# Mutations at the interface of a nanobody and an Sm domain-containing protein

## The starting design

The starting design was a 117-residue nanobody (VHH) that could not be placed with confidence on its target, an Sm domain-containing protein from *Candidatus* Scalindua sp. All structures and binding changes described here came from computational assessment of predicted interfaces, and none was measured.

Target sequence: MIESKARDFMNEMIGKAVNVVLRNGVAYHGKLKAFDIHTNIVLEDCEEVNRGKRRKLNVVFIVGRNLEICLLDE

Starting nanobody: QVQLQESGGGLVQPGGSLRLSCAASGSIGSKDGVGWYRQAPGKQREPVAISPTVSKTEYAEPVKGRFTISRDNAQNKVYLQMNSLKPEDTAVYYCWLFQTRLLELSWGQGTQVTVSS

In silico complex, binder last:
């Protein structure tokens, strides 16, 4: 995430599909439901990929300090 | 599985330019994300430039107007053109590739950029 406009970008991503990668390498593809000022985020209708292993999750809460990359999936 | 290798780092004087390259061992697709992060001594790794898709780019404020990310998907390469370099740009620069269909992130090993007189 690019710090200077991160909040504006996160607002534009609400309701859209995003790809999120955590610092431990786990990735999520899901719909951005909510975020806060600390970049904690809630994703819904997610697919998780962990070292090639995939699973489906209804809702995931991601603590902002664990975020490495968040990309809009358009 | 894709391996990334940066090159083009080095020592440069303030105001100078460098072009970093990142060679990928596999394909870079048009929907794949690429980018550059940097880490200065004693600091957390921070984003520099992002190309979320082949047609989009975004930059961190300290580098806007000075740095340009580009990619050559046919040659599986990502570039960072760095102009008007400043001492505060001194860092190890890492490229990354996110393969969107696989949801897999790969990092390069880093290349040192030192801006000093």
């Amino acid at each position: 995430m690019i710090e200077s406009k991160a909040r504006d970008f996160m607002n534009e991503m609400i309701g859209k599909a995003v790809n999120v990668v955590l610092r431990n390498g786990v990735a999520y593809h899901g719909k951005l439901k909510a975020f806060d000022i600390h970049t904690n985020i809630v994703l819904e209708d997610c697919e998780e990929v962990n070292r090639g292993k995939r699973r489906k999750l209804n809702v995931v809460f991601i603590v902002g300090r664990n975020l490495e990359i968040c990309l809009l999936d358009e | 599985q894709v391996q990334l290798q940066e090159s083009g780092g080095g020592l440069v004087q303030p105001g100078g330019s460098l072009r970093l390259s990142c060679a990928a061992s596999g394909s870079i697709g048009s929907k794949d994300g690429v980018g550059w992060y940097r880490q200065a001594p004693g600091k957390q790794r921070e984003p520099v430039a992002i190309s979320p898709t082949v047609s989009k780019t975004e930059y961190a404020e300290p580098v806007k107007g000075r740095f340009t990310i580009s990619r050559d998907n046919a040659q599986n390469k990502v570039y960072l053109q760095m102009n008007s370099l400043k001492p505060e740009d001194t860092a190890v620069y890492y490229c990354w590739l996110f393969q969107t269909r696989l949801l897999e992130l790969s990092w390069g090993q880093g290349t040192q950029v030192t801006v000093s007189s």

Residues were numbered sequentially along each chain, without an antibody numbering scheme. Each trial was compared with the parent sequence, meaning the best design up to that point.

## The complementarity-determining regions (CDRs)

Trial 1 made Leu102→Gly in CDR3, and the result was poorer predicted binding. Glycine removes a hydrophobic side chain and loosens the backbone, but neither version had a reliable pose, so no lost contact could be identified.

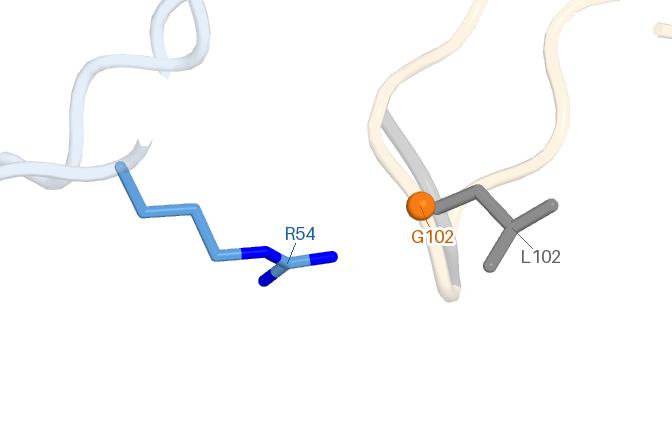
Leu102→Gly, with the old side chain in gray, the new residue in orange and target Arg54 in blue. The close-ups each come from a single predicted structure, whose polar contacts are dashed; only those that persist from model to model count as bonds in the text.

In trial 2, the computed verdict on Leu103→Phe, also in CDR3, was reduced binding. A rigid aromatic ring may have been harder to accommodate than leucine, although the binder's placement remained uncertain.

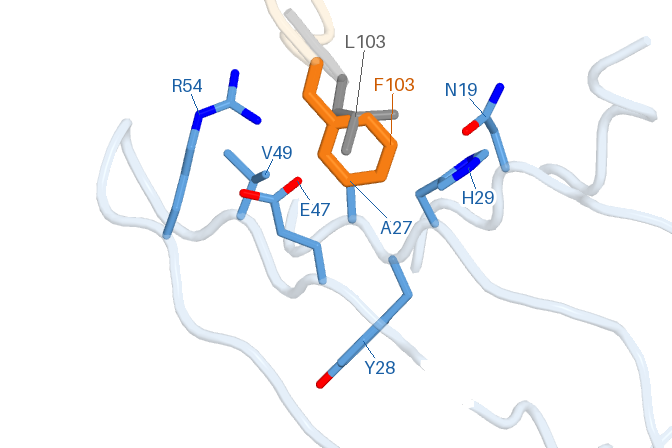
Leu103→Phe with target residues including Asn19, Ala27, Tyr28, His29 and Val49.

Bearing Glu58→Ser in CDR2 and Thr100→Arg in CDR3, the binder of trial 3 was predicted to bind about as strongly as the parent sequence. Removing a negative charge and adding a positive one produced no settled pose. The effects could not be separated, and neither mutation was kept.

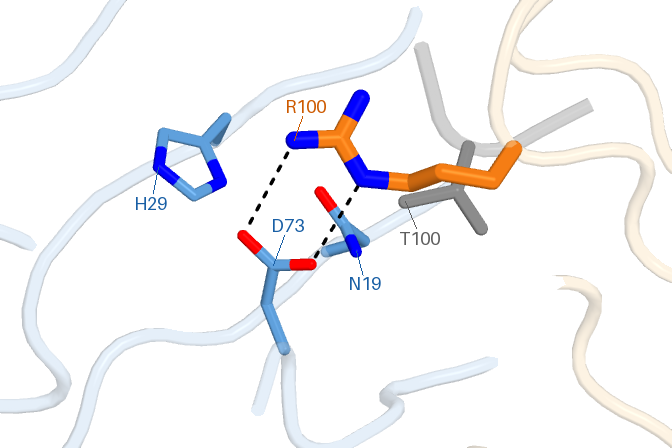
Thr100→Arg with target Asn19, His29 and Asp73.

Trial 4 combined Gly33→Val in CDR1 with Tyr59→Arg in CDR2, and this variant was expected to bind worse. One mutation added branched bulk and the other exchanged a ring for a charge, but neither could be singled out as the cause.

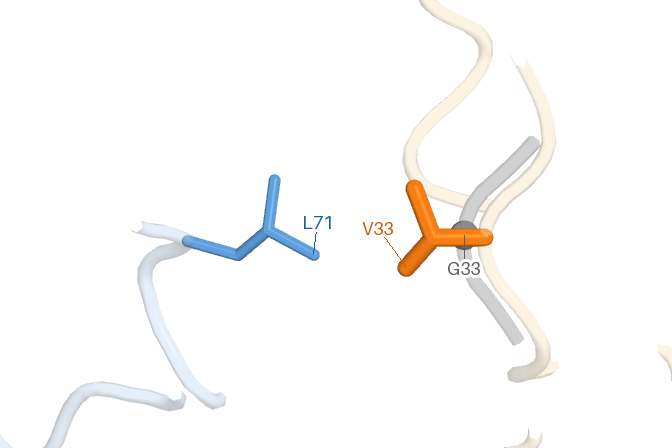
Gly33→Val with target Leu71.

Trial 5, Leu102→Ile in CDR3, led to a predicted loss of affinity. Isoleucine preserves size and hydrophobicity while branching closer to the backbone, so shape may have mattered, though there were no dependable contacts to confirm this.

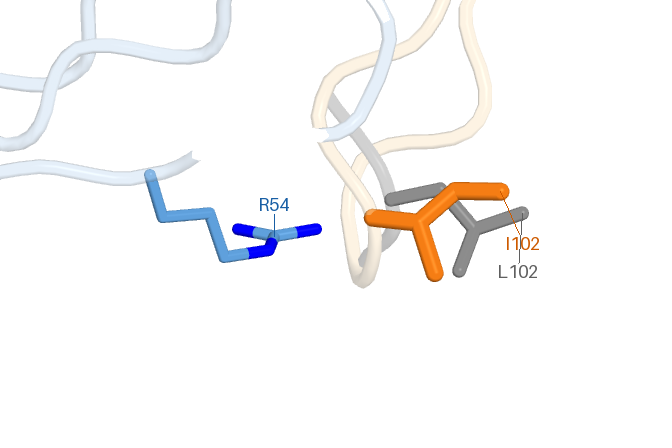
Leu102→Ile with target Arg54.

The outcome of trial 6, Tyr59→Phe in CDR2, was essentially unaffected binding in the model. The ring, now without its hydroxyl, made no persistent contact with the target, and the mutation was not retained.

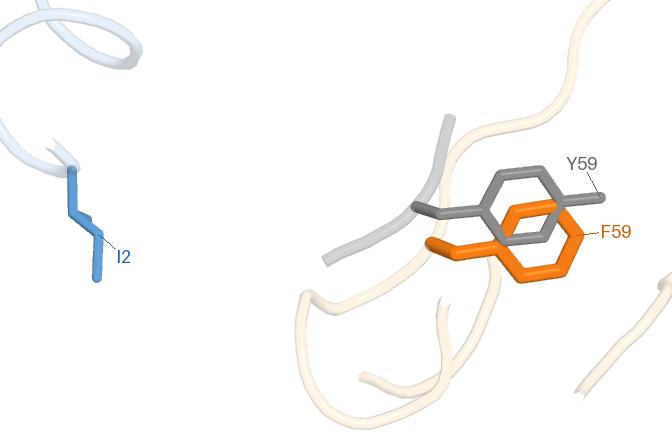
Tyr59→Phe with target Ile2.

For Leu102→Arg in CDR3, the verdict of trial 7 was reduced predicted binding, again without a defined pose. Leucine had thus been preferred to a minimal residue, an isomer and a long cation, for reasons the structures did not reveal.

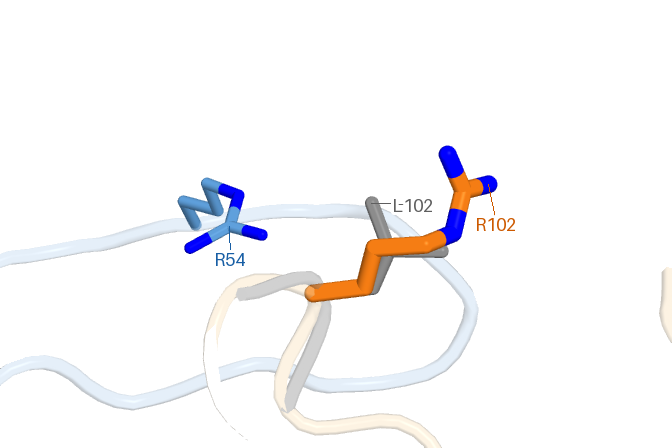
Leu102→Arg with target Arg54.

With Leu105→Ile in CDR3, the binder of trial 8 was modelled as binding less strongly. Branching near the backbone may have restricted the side chain's reach, but neither design was placed well enough to tell.

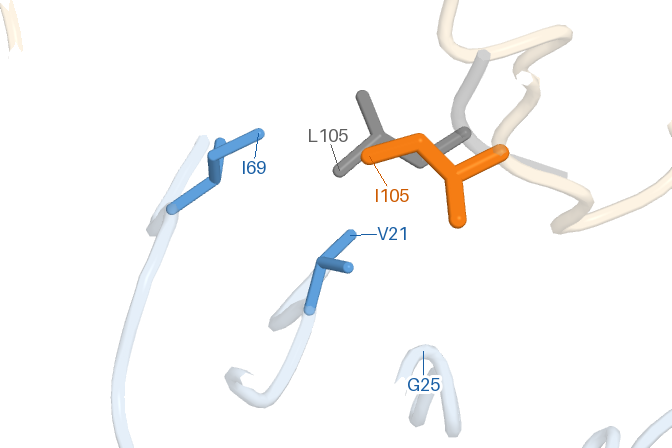
Leu105→Ile with target Val21, Gly25 and Ile69.

As for Phe98→Gln in CDR3, tested in trial 9, the variant was predicted to bind worse. Replacing the ring with a polar amide plausibly removed useful hydrophobic surface, although the pose was unresolved. The starting design remained the parent sequence.

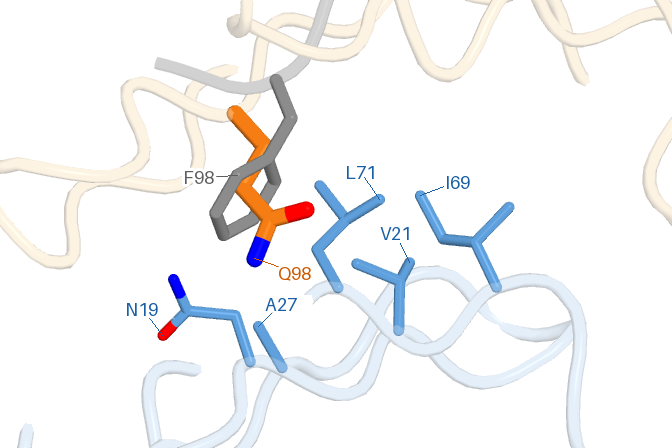
Phe98→Gln with target Asn19, Val21, Ala27, Ile69 and Leu71.

## The CDRs and the region around target Asn19

Trial 10 paired Thr53→Asn in CDR2 with Leu103→Met in CDR3 and gave a predicted gain in affinity. Unlike the parent sequence, this design adopted a defined pose. Binder Met103 lay against Asn19, Ala27, Tyr28, His29 and Val49 on the target's strands, while binder Asn53 only grazed the target's terminal Glu74. Flexible, unbranched methionine can follow an uneven surface, which may explain why it suited this patch, but the trial did not isolate its effect. Both mutations were carried forward.

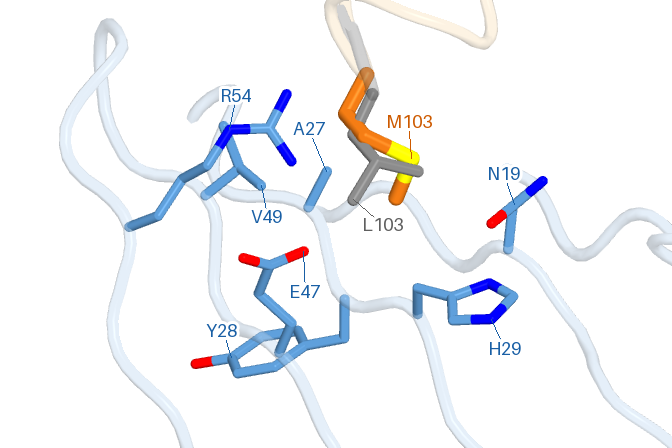
Leu103→Met with target residues including Asn19, Ala27, Tyr28, His29 and Val49.

The result of trial 11, Thr100→Phe in CDR3, was poorer computed binding. Threonine had lightly brushed target Asn19 and Asp73, whereas with phenylalanine the binder could no longer be positioned reliably. A bulky nonpolar ring was probably a poor partner for an amide and a carboxylate.

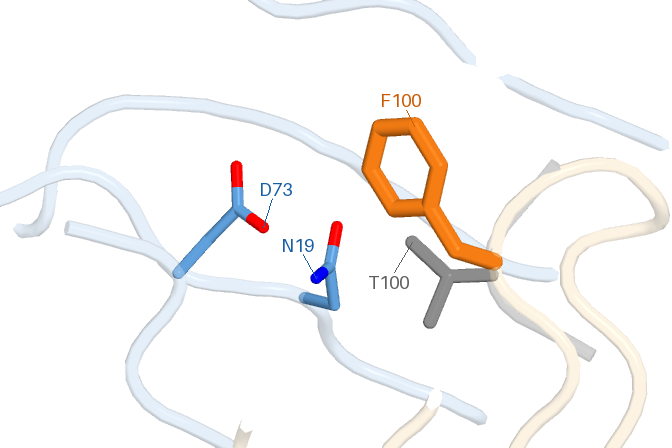
Thr100→Phe with target Asn19 and Asp73.

In trial 12, the verdict on Thr100→Lys was improved predicted binding. In place of threonine's marginal contacts, lysine formed a hydrogen bond to target Asn19 and a salt bridge with target Asp73, although binder Glu58 lost its packing against target Phe9. Length and positive charge together probably let lysine engage these polar groups. Arginine shares both properties and had brought no gain in trial 3, but it was tested alongside another mutation in a design without a settled pose. Lys100 joined the parent sequence.

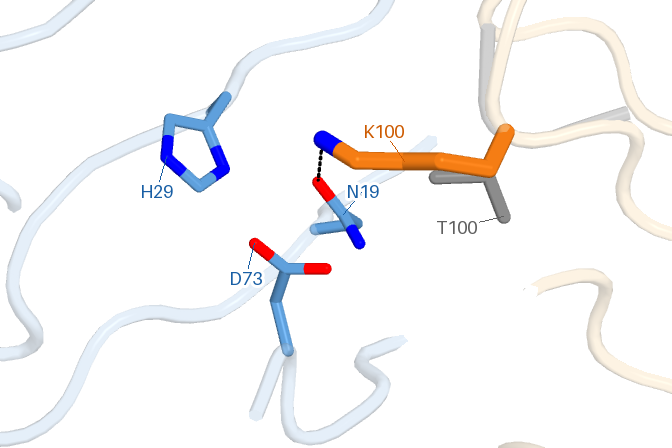
Thr100→Lys with target Asn19, His29 and Asp73.

## CDR2 and the target helix

Bearing Glu58→Arg in CDR2, the binder of trial 13 was predicted to bind more strongly. Glutamate had made only glancing contact with Phe9 in the target helix, while arginine formed a salt bridge with target Glu12, suggesting that the charge reversal suited this acidic neighbour.

Elsewhere, binder Pro47 gained packing against target Phe9, as did binder Pro52 against target Leu72. Binder Arg45 lost its salt bridge with target Glu68, but also a potentially repulsive approach to target Arg23. The benefit may therefore have been spread across the interface. Arg58 was retained.

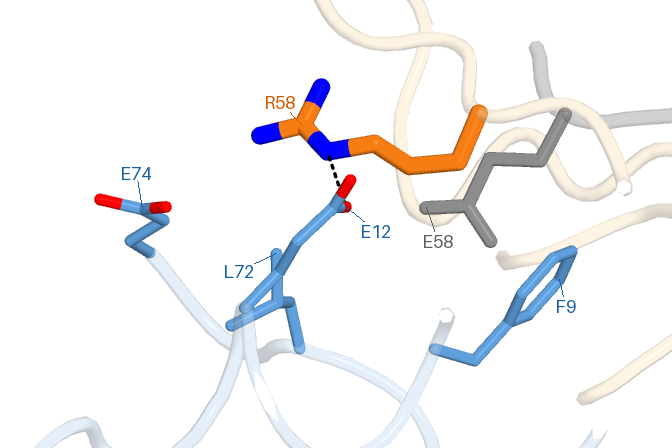
Glu58→Arg with target Phe9, Glu12, Leu72 and Glu74.

## CDR3 and the target strands

Trial 14 made Met103→Leu, restoring the original CDR3 residue, and this variant was expected to bind far worse. Leucine still rested on target Asn19, Ala27 and Val49 but no longer engaged Tyr28 or His29. Binder Arg45 regained its salt bridge with target Glu68, and binder Pro52 moved from target Leu72 to Glu74, without making up the deficit. This reversion isolated position 103 and suggested that methionine's fuller coverage of the strand was important. Met103 stayed.

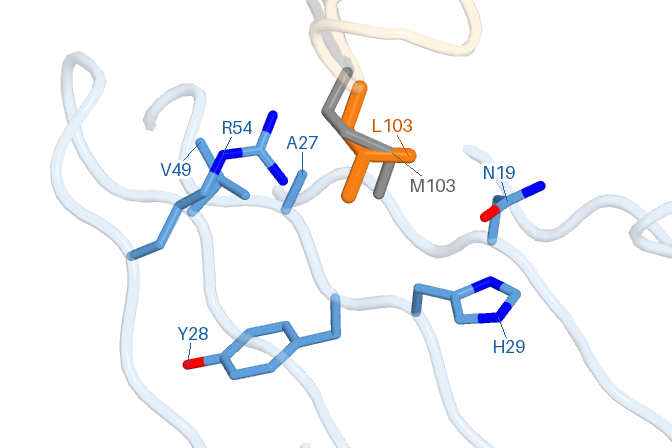
Met103→Leu with target Asn19, Ala27, Tyr28, His29, Val49 and Arg54.

Trial 15, Leu105→Arg in CDR3, produced a predicted affinity gain. Leucine had packed against target Val21, Glu68 and Ile69. Arginine gave up Ile69 but kept the other packing, adding a salt bridge with Glu68 and a hydrogen bond to the backbone of Arg23 in a target loop. Its aliphatic stem apparently stood in for leucine, while its charged tip made polar interactions unavailable to leucine or isoleucine.

The pose also shifted, bringing binder Tyr37, Ile50 and Pro52 against target Glu68, Ile69 and Leu71, respectively. Binder Glu46 lost a salt bridge with target Lys5, and binder Pro47 and Pro52 left target Phe9 and Leu72. Arg105 was carried forward.

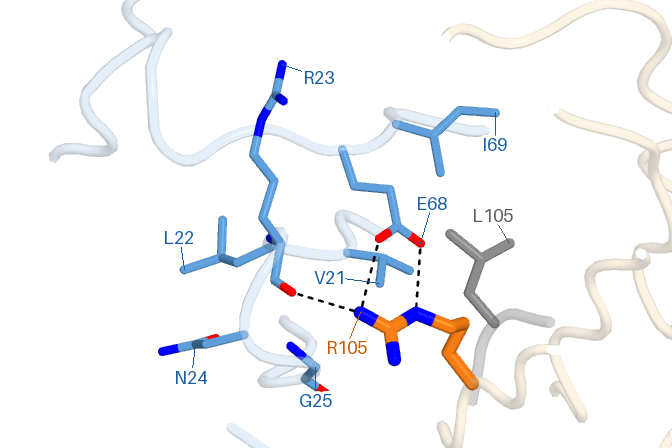
Leu105→Arg with target residues including Val21, Arg23, Glu68 and Ile69.

The outcome of trial 16, Trp96→Phe in CDR3, was poorer predicted binding. Tryptophan had hydrogen-bonded to target Glu68 while resting on Ile69. Phenylalanine packed against target Ile69 and Leu71 but had no donor for that bond. The binder shifted again: its Tyr37, Ile50 and Pro52 lost their recently acquired packing, its Glu46 packed and formed a salt bridge with target Lys5, and its Pro47 returned to target Phe9. The indole may therefore have helped hold the binder along the strand bearing Glu68. Trp96 was kept.

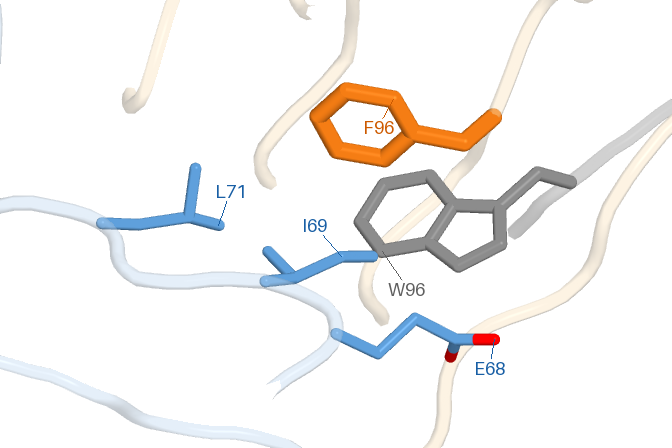
Trp96→Phe with target Glu68, Ile69 and Leu71.

## The complete interface

The best design overall came from trial 15 and carried Thr53→Asn, Glu58→Arg, Thr100→Lys, Leu103→Met and Leu105→Arg. It was predicted to bind far better than the starting design, and its interface was modelled with confidence.

Final nanobody: QVQLQESGGGLVQPGGSLRLSCAASGSIGSKDGVGWYRQAPGKQREPVAISPNVSKTRYAEPVKGRFTISRDNAQNKVYLQMNSLKPEDTAVYYCWLFQKRLMERSWGQGTQVTVSS

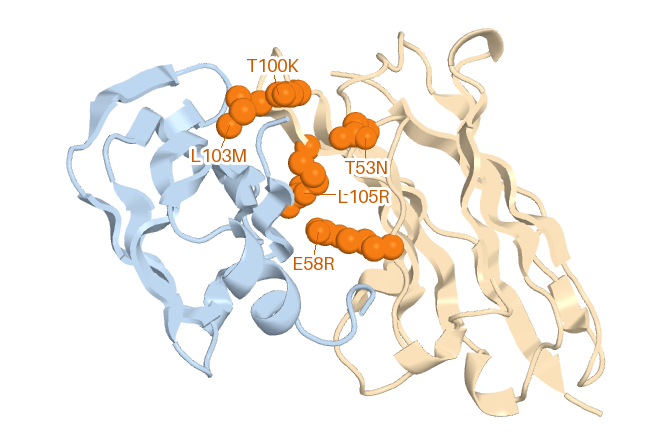
The whole final complex, with the target in pale blue, the binder in pale orange and the side chains that differ from the start as orange spheres.

The predictions favoured a binder that covered the target's strands with CDR3 and met the surrounding acidic residues with long, positively charged side chains. At binder position 103 they preferred flexible methionine, spanning target Asn19, Ala27, Tyr28, His29 and Val49. They also favoured an aromatic ring at 98 against target Asn19 and Val21, and tryptophan at 96 to combine packing on target Ile69 with a hydrogen bond to Glu68. Lysine at 100 paired with target Asp73, while arginine at 105 engaged target Val21, Glu68 and the Arg23 backbone.

Arginine was also preferred at binder position 58, although in the final complex it lay against target Phe9. Its earlier salt bridge, like the hydrogen bond from binder Lys100, was no longer evident. Binder Lys56 formed a salt bridge with target Glu74, binder Ile50 and Pro52 covered target Ile69 and Leu71, and framework Tyr37 and Trp107 packed against target Glu68. These supporting positions were never varied, and binder Asn53 was never tested alone.

The predictions argued against leucine at binder position 103 most strongly, and also against a bulky nonpolar ring at 100 and loss of the indole at 96. On less certain structural grounds, they disfavoured phenylalanine at 103, glutamine at 98, isoleucine at 105 and every replacement tried for binder Leu102.